User: A cysteine lies on the helical face of Azospirillum hemerythrin that this minibinder is designed against. What surrounds it?

Target sequence: MFATTTPAAVCTPATATEVPLLGYAVMDRDHADSVALLRAACDAPSGGLQAPFAAFAKHLREHFARENALMTQHGFFALHCHMDEHARVLMVVAAMEADLENGREDRARLYVTEHFPDWFHTHLATMDRVTADFLAQAEG

Starting binder: RILEEFRRRFEYFYPRSSPDSREYVREMHDQIYMIFEYALEDGTVSEEDLRKLLEQQFEFMEEFLEAYQ

Structure prediction before any mutation:
């Protein structure tokens, strides 16, 4: 069951700006861009979330596509579970975009301030760490 | 430990998954298990972060099971 005890109104800039550097340039560049766009969404004033959220969502789709392609190209042993995490995030992102198109900001704001940063930090530290190490070895 | 906890919780969820989803659920389990094994042998991922990953994976599995109810 999804936990909802995390404070809804807190944007955590330290979480958004302190992602690990994995040492694989393509991923590190995409992750830095993700943090910048996430920060822009977190900083959006009331009523102004739709545009920065759309930019963030577009980048995520492109970033995940590049990562998925690299994993596929190199035959990463956990390709499918990693891709599924990406797909689940994109389903949530699409739902948040639909809310914003209908003038409802509350869930999307909670997502960018709490749920996405929590997922992103863990994903980078675990799934992406392993993936980046694998890709670096395959290319070395 | 974390691998034993993962196995125990998977053994709880697997027989409760639908027959149509069981191959998918097993594949996800096997690949996540390999992530844990790699991370533990390499030592670059903290046990705290691996525990967070464990909780996230079962949250996803619970959401998956609920979607099929």
């Amino acid at each position: 069951m999804f936990a909802t005890t995390t404070p809804a109104a807190v944007c955590t800039p330290a979480t958004a700006t302190e992602v690990p550097l994995l040492g694989y340039a393509v991923m590190d560049r995409d992750h830095a861009d993700s943090v910048a766009l996430l920060r822009a969404a977190c900083d959006a004033p009331s009523g102004g979330l739709q545009a920065p959220f759309a930019a963030f969502a577009k980048h995520l789709r492109e970033h995940f596509a590049r990562e998925n392609a690299l994993m596929t190209q190199h035959g990463f042993f956990a390709l499918h579970c990693h891709m599924d995490e990406h797909a689940r995030v994109l389903m949530v992102v699409a739902a948040m975009e639909a809310d914003l198109e209908n003038g409802r900001e509350d869930r999307a704001r909670l997502y960018v301030t709490e749920h996405f940063p929590d997922w992103f930090h863990t994903h980078l530290a675990t799934m992406d760490r392993v993936t980046a190490d694998f890709l670096a070895q395959a290319e070395g | 430990r974390i691998l034993e906890e993962f196995r125990r919780r998977f053994e709880y969820f697997y027989p409760r998954s639908s027959p149509d989803s069981r191959e998918y659920v097993r594949e996800m389990h096997d690949q996540i298990y390999m992530i844990f094994e790699y991370a533990l042998e390499d030592g670059t991922v903290s046990e705290e972060d691996l525990r967070k990953l464990l909780e996230q994976q079962f949250e996803f599995m619970e959401e998956f099971l609920e979607a099929y109810q």

Advisor: That is the target's Cys81, near Phe77, His80 and Asp84. The binder's second helix lies across this patch and reaches toward Val130, while its third faces Arg88 and Thr122. Residues numbered above 69 belong to the target, and all mutations are in the binder. Every structure and binding effect here is a computational prediction, with no experimental measurement behind it. Each variant is compared with the parent, the best design so far.

User: What happens with I35M and Q57F?

Advisor: The variant ranks far worse and cannot be placed reliably on the target. In the parent, Ile35 nestles among the target's Phe76, Phe77, Ala78, Met127 and Val130, while Gln57 hydrogen-bonds to Glu85. Phenylalanine cannot make that bond and methionine may fit poorly, so either could be responsible.

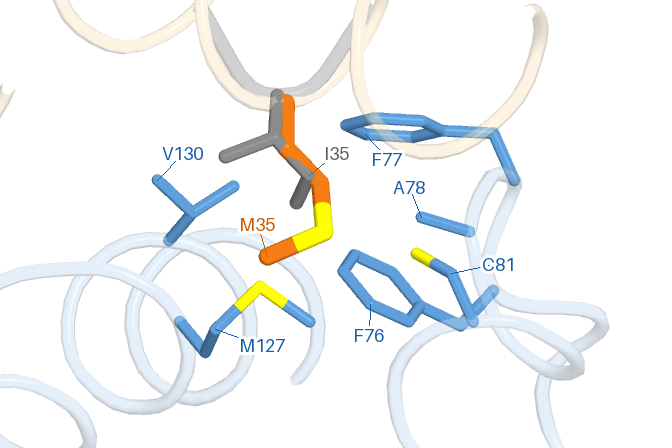
I35M overlaid on the parent's pose near Phe77, Met127 and Val130, with the old side chain gray, the new orange and target residues blue. Throughout, dashed lines are the polar contacts of just the one model drawn; the discussion ignores those that don't recur across predictions.

User: And I35V with E66A?

Advisor: Predicted binding is essentially unchanged, so the parent stays. The smaller valine keeps Met127 and Val130 but loses Phe76, Phe77 and Ala78, suggesting that not all those contacts are needed. Position 66, in a loop, has no lasting target contact either way.

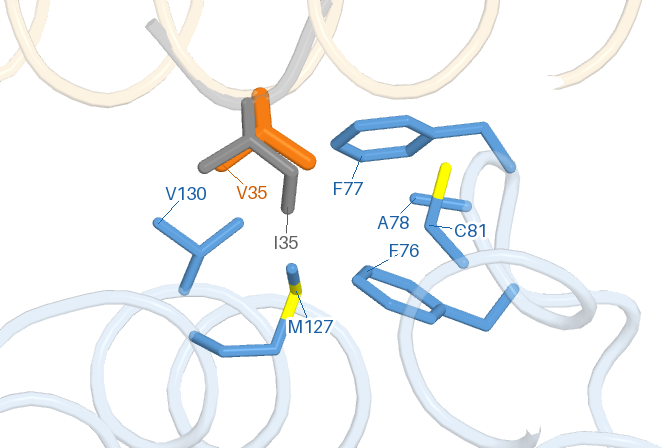
I35V among the target's Phe77, Met127 and Val130.

User: How about M34I and F60G?

Advisor: They are predicted to impair binding severely. Isoleucine still meets the target's Phe77, as methionine does, but glycine gives up nearly all of Phe60's contact with Arg88. Glycine also destabilizes helices, making it the likelier cause.

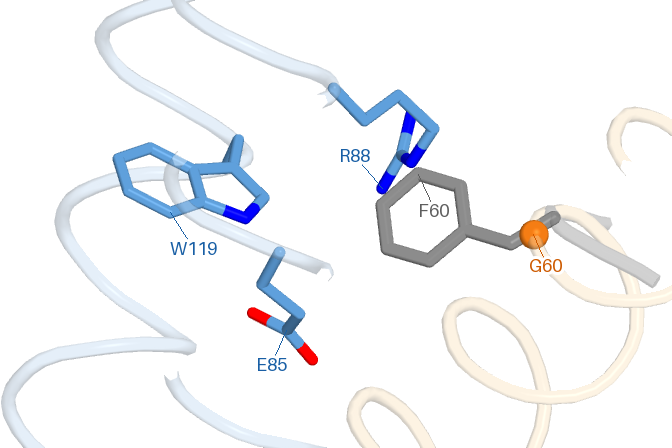
F60G beside the target's Glu85 and Arg88.

User: What do Y38L and E62S do?

Advisor: The variant ranks level with the parent and is not kept. Leucine retains tyrosine's contacts with Phe77 and Val130 while losing Asp133, so a nonaromatic hydrophobic side chain seems adequate here. Position 62 stays clear of the target.

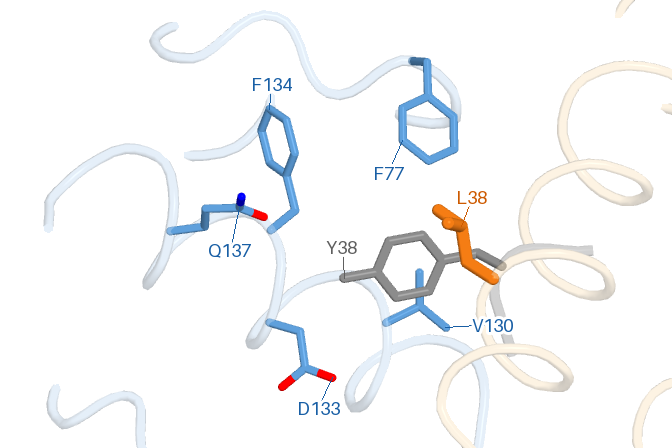
Y38L near the target's Phe77, Val130 and Asp133.

User: And E59R with E63L, on the third helix?

Advisor: These also leave the ranking about where it is. Position 59 has no stable contact before or after, and leucine loses only Glu63's glancing touch on Arg88. Neither glutamate appears to contribute much in this parent.

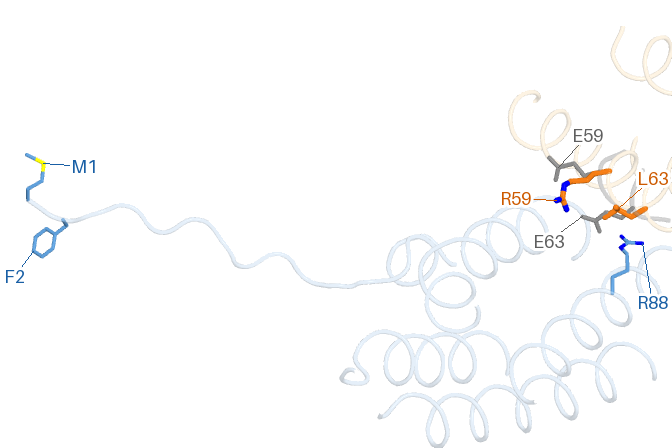
E63L and E59R with the target's Arg88.

User: What about Y24V and E27Q?

Advisor: The pair ranks worse. Valine loses Tyr24's hydrogen bond and packing with the target's Asp84, and glutamine only brushes His80, to which Glu27 hydrogen-bonds. The binder's Met28 also slips off His80 and Cys81, suggesting that this end of the interface loosens.

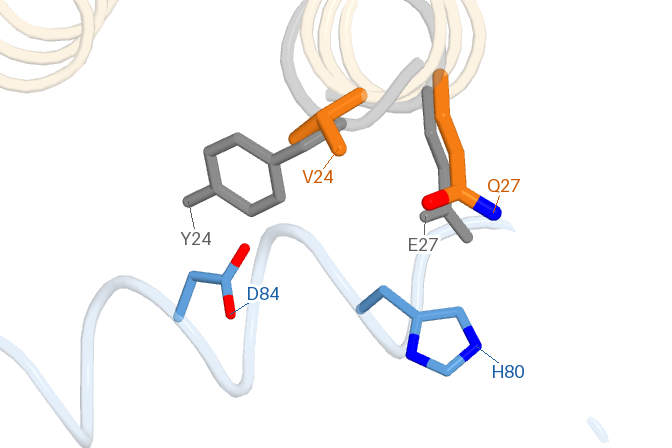
E27Q and Y24V beside the target's His80 and Asp84.

User: How do Q56A and F60M fare?

Advisor: Together they are predicted to impair binding. Alanine loses Gln56's contact with Thr122, whereas methionine rests against Arg88 as phenylalanine does. That points toward the shortening at 56, without isolating it.

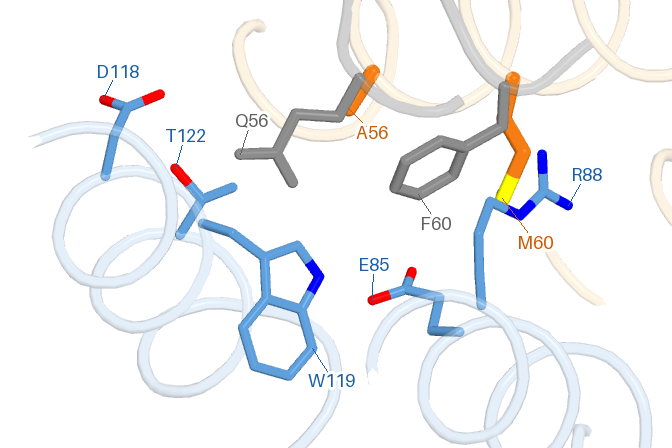
F60M and Q56A near the target's Arg88 and Thr122.

User: And Y24R with I32L?

Advisor: The ranking hardly moves, and the parent stands. Arginine makes no lasting contact, although it could in principle pair with Asp84, so Tyr24's hydrogen bond looks dispensable. Leucine keeps Cys81 and loses Met127, a contact that also drops out in variants that leave Ile32 alone.

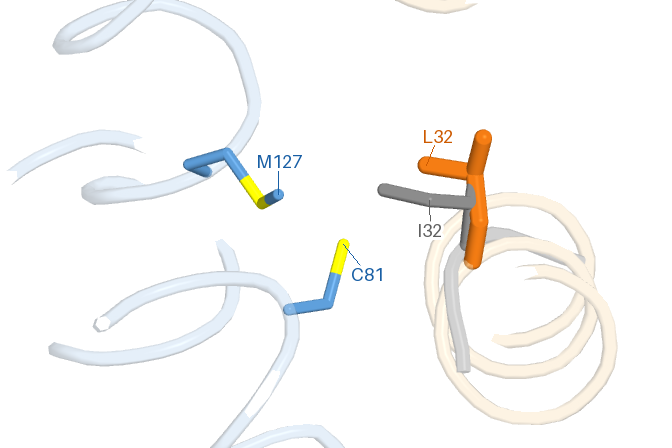
I32L with the target's Cys81 and Met127.

User: What comes of D49E and L50P?

Advisor: This variant ranks far worse, with no dependable binding arrangement. In the parent, Asp49 leans on Ala125 and Leu50 grazes Thr126. Such modest contacts hardly explain the drop, but proline lacks a backbone amide hydrogen and may distort the third helix.

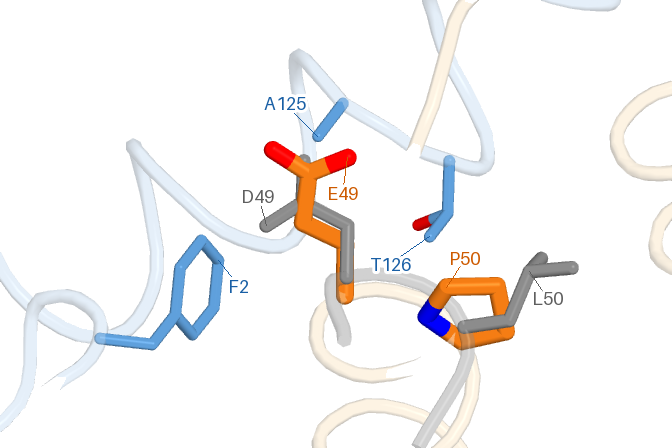
D49E and L50P near the target's Ala125 and Thr126.

User: What about Q56N and E63N?

Advisor: Predicted binding suffers. The shorter Asn56 only skims Trp119 and Thr122, while Asn63 loses the faint Arg88 contact. Since losing that contact is tolerated with leucine, reach at 56 may matter more, though asparagine is also a poor helix former.

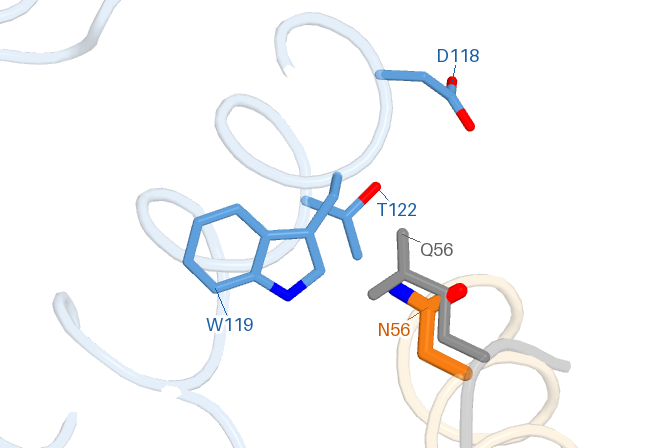
Q56N beside the target's Trp119 and Thr122.

User: And Q31I with D42K?

Advisor: The combination ranks worse. Gln31 hydrogen-bonds to the backbone of the target's His80 and Cys81; isoleucine touches Ala78 and Cys81 but cannot make those bonds. The binder's Glu27 and Met28 lose His80 as well. Lys42 replaces a like-charge approach to Asp133 with a hydrogen bond to Gln137, so the damage probably arises at 31.

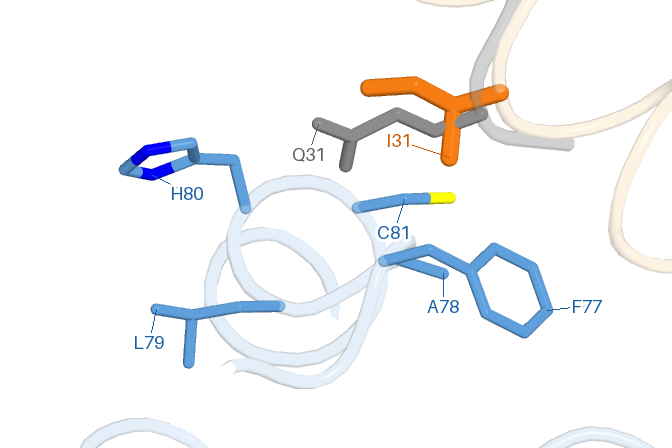
Q31I near the target's Ala78, His80 and Cys81.

User: How about Y38F and L50N?

Advisor: This pair is predicted to improve binding and becomes the parent. Phe38 keeps Phe77, Val130 and Asp133 and adds Phe134; dropping the hydroxyl may let the ring settle into that largely hydrophobic patch. Asn50 grazes Thr126 just as leucine does. The contacts point to position 38, but the mutations are not separated.

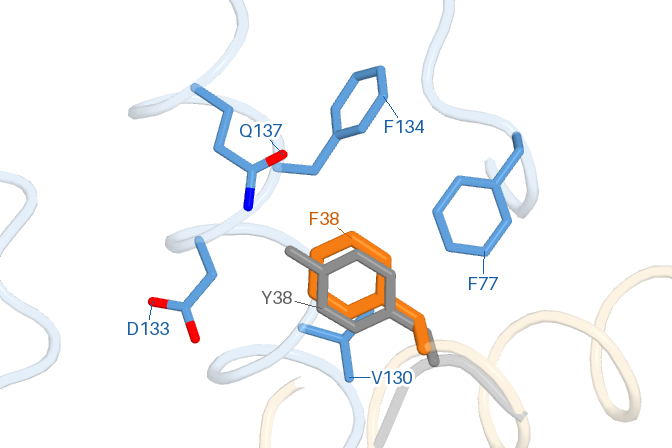
Y38F among the target's Phe77, Val130 and Phe134.

User: What do Q56M and F60K do?

Advisor: The variant ranks better, and both mutations carry forward. Met56 adds contact with Trp119 to that with Thr122, as suits a long, nonpolar side chain. Where Phe60 only lies against Glu85 and Arg88, lysine forms salt bridges with Asp84 and Glu85 while still touching Arg88. Either change could supply the gain.

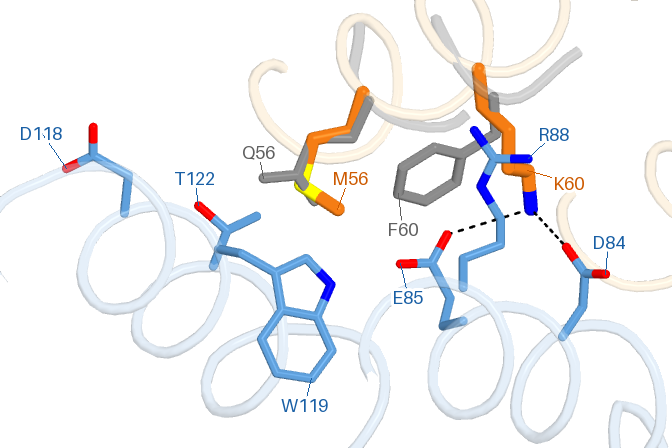
F60K and Q56M with the target's Asp84, Glu85, Trp119 and Thr122.

User: And M34Q with V45I?

Advisor: They are predicted to impair binding. Gln34 still meets Phe77, and Ile45, in the loop, keeps valine's contacts with Thr126 and Arg129. Elsewhere, the binder's Met28 loses Asp84 and Leu53 loses Met127, while Ile35 gains Phe77. A polar amide may suit Phe77 less well, but the contacts give no clear explanation.

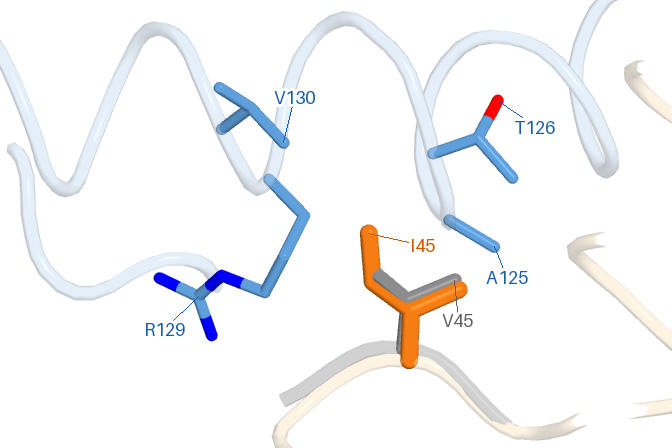
V45I beside the target's Thr126 and Arg129.

User: What about M28Y and Q31M?

Advisor: The result ranks far worse, and its position on the target is uncertain. The parent's Met28 fits against His80, Cys81 and Asp84, where a rigid ring may be too bulky. Methionine at 31, like isoleucine, cannot reproduce glutamine's hydrogen bonds to the backbone.

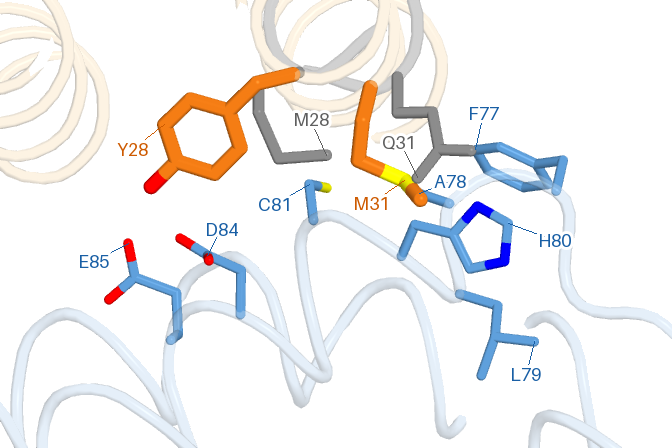
Q31M and M28Y overlaid on the parent's pose near the target's His80, Cys81 and Asp84.

User: And M28R with F38L?

Advisor: A large loss of binding is predicted, with no trustworthy pose. Phe38's contacts with Phe77, Val130 and Phe134 are at stake, along with Met28's around Cys81. Leucine at 38 is tolerated in the starting design, which casts more suspicion on arginine at 28.

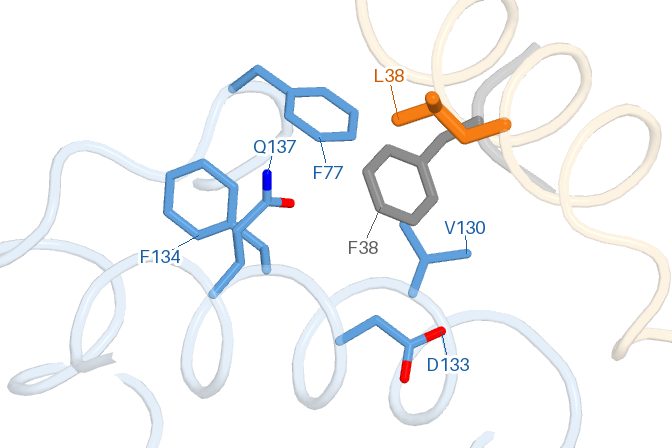
F38L near the target's Phe77, Val130 and Phe134.

User: What if M28R comes with E63W?

Advisor: That too ranks far worse. Arg28 keeps His80 and Cys81 and forms a salt bridge with Asp84, but the binder's Lys60 loses its own bridge to that residue, so the two may compete. Trp63 touches Arg88 and Met91, yet gives up the salt bridge that Glu63 makes with Arg88 in this parent. New contacts need not repay those they displace.

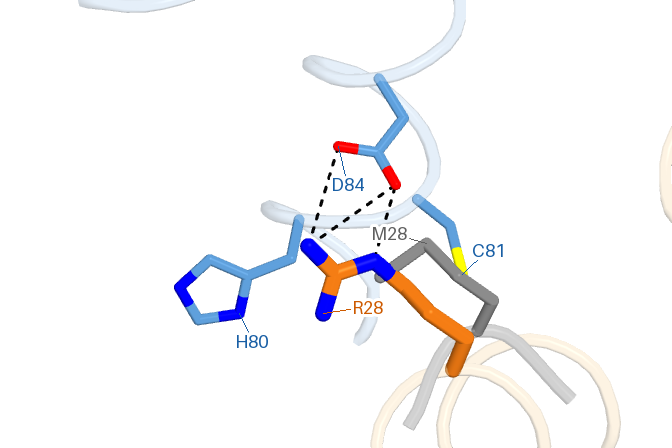
M28R beside the target's His80, Cys81 and Asp84.

User: How do M56R and E63G fare?

Advisor: They are predicted to impair binding greatly, leaving no reliable placement. Arginine puts a charge where Met56 lies against Trp119 and Thr122. Glycine removes the salt bridge to Arg88 and may weaken the helix, so both are plausible causes.

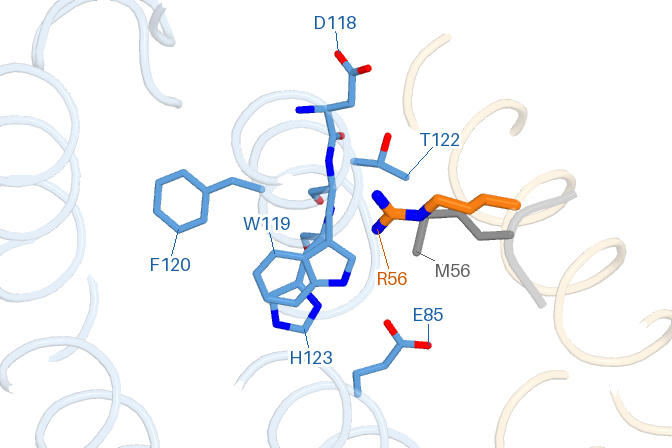
M56R overlaid on the parent's pose near the target's Trp119 and Thr122.

User: And I2F with D42K?

Advisor: The variant ranks better and becomes the parent. Lys42 again removes the negative charge near Asp133 and hydrogen-bonds to Gln137, this time with Gln31 intact. Position 2, in the first helix, has no lasting target contact with either residue. The lysine is thus the likelier contributor, though an indirect effect of Phe2 remains possible.

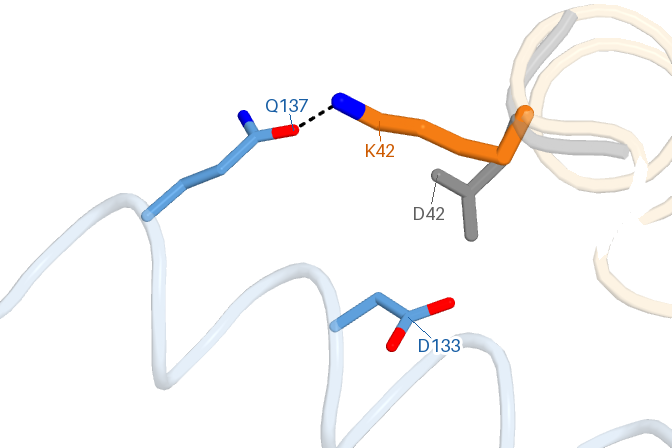
D42K with the target's Asp133 and Gln137.

User: Which design is best overall?

Advisor: That last variant, carrying I2F, Y38F, D42K, L50N, Q56M and F60K. It ranks far better than the start, and its interface is predicted with confidence.

Final binder: RFLEEFRRRFEYFYPRSSPDSREYVREMHDQIYMIFEFALEKGTVSEEDNRKLLEMQFEKMEEFLEAYQ

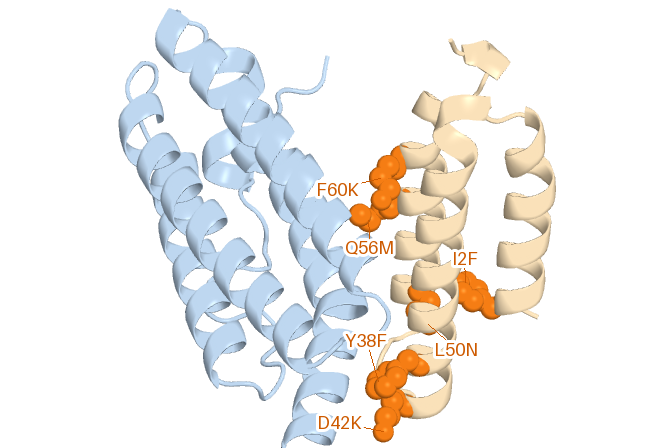
The whole final complex, with the target pale blue, the binder pale orange and side chains that differ from the start as orange spheres.

User: So what does this target want from a binder?

Advisor: Around the target's His80 and Cys81, the predictions favor keeping the binder's Glu27, flexible Met28 and Gln31, whose amide bonds to the backbone. Along the same helix, they favor hydrophobic side chains: methionine at 34 against Phe77, isoleucine or valine at 35 against Val130, and phenylalanine at 38 reaching Phe134. On the third helix, position 56 appears to need a long, uncharged side chain for Trp119 and Thr122.

Charges are best matched to their neighbors, with Lys60 facing Asp84 and Glu85, Glu63 facing Arg88, and lysine replacing aspartate at 42 near Asp133 and Gln137. The predictions disfavor glycine or proline in the third helix, arginine or tyrosine at 28, nonpolar replacements at 31 and short side chains at 56. Because the mutations come in pairs, each single-position preference remains an inference.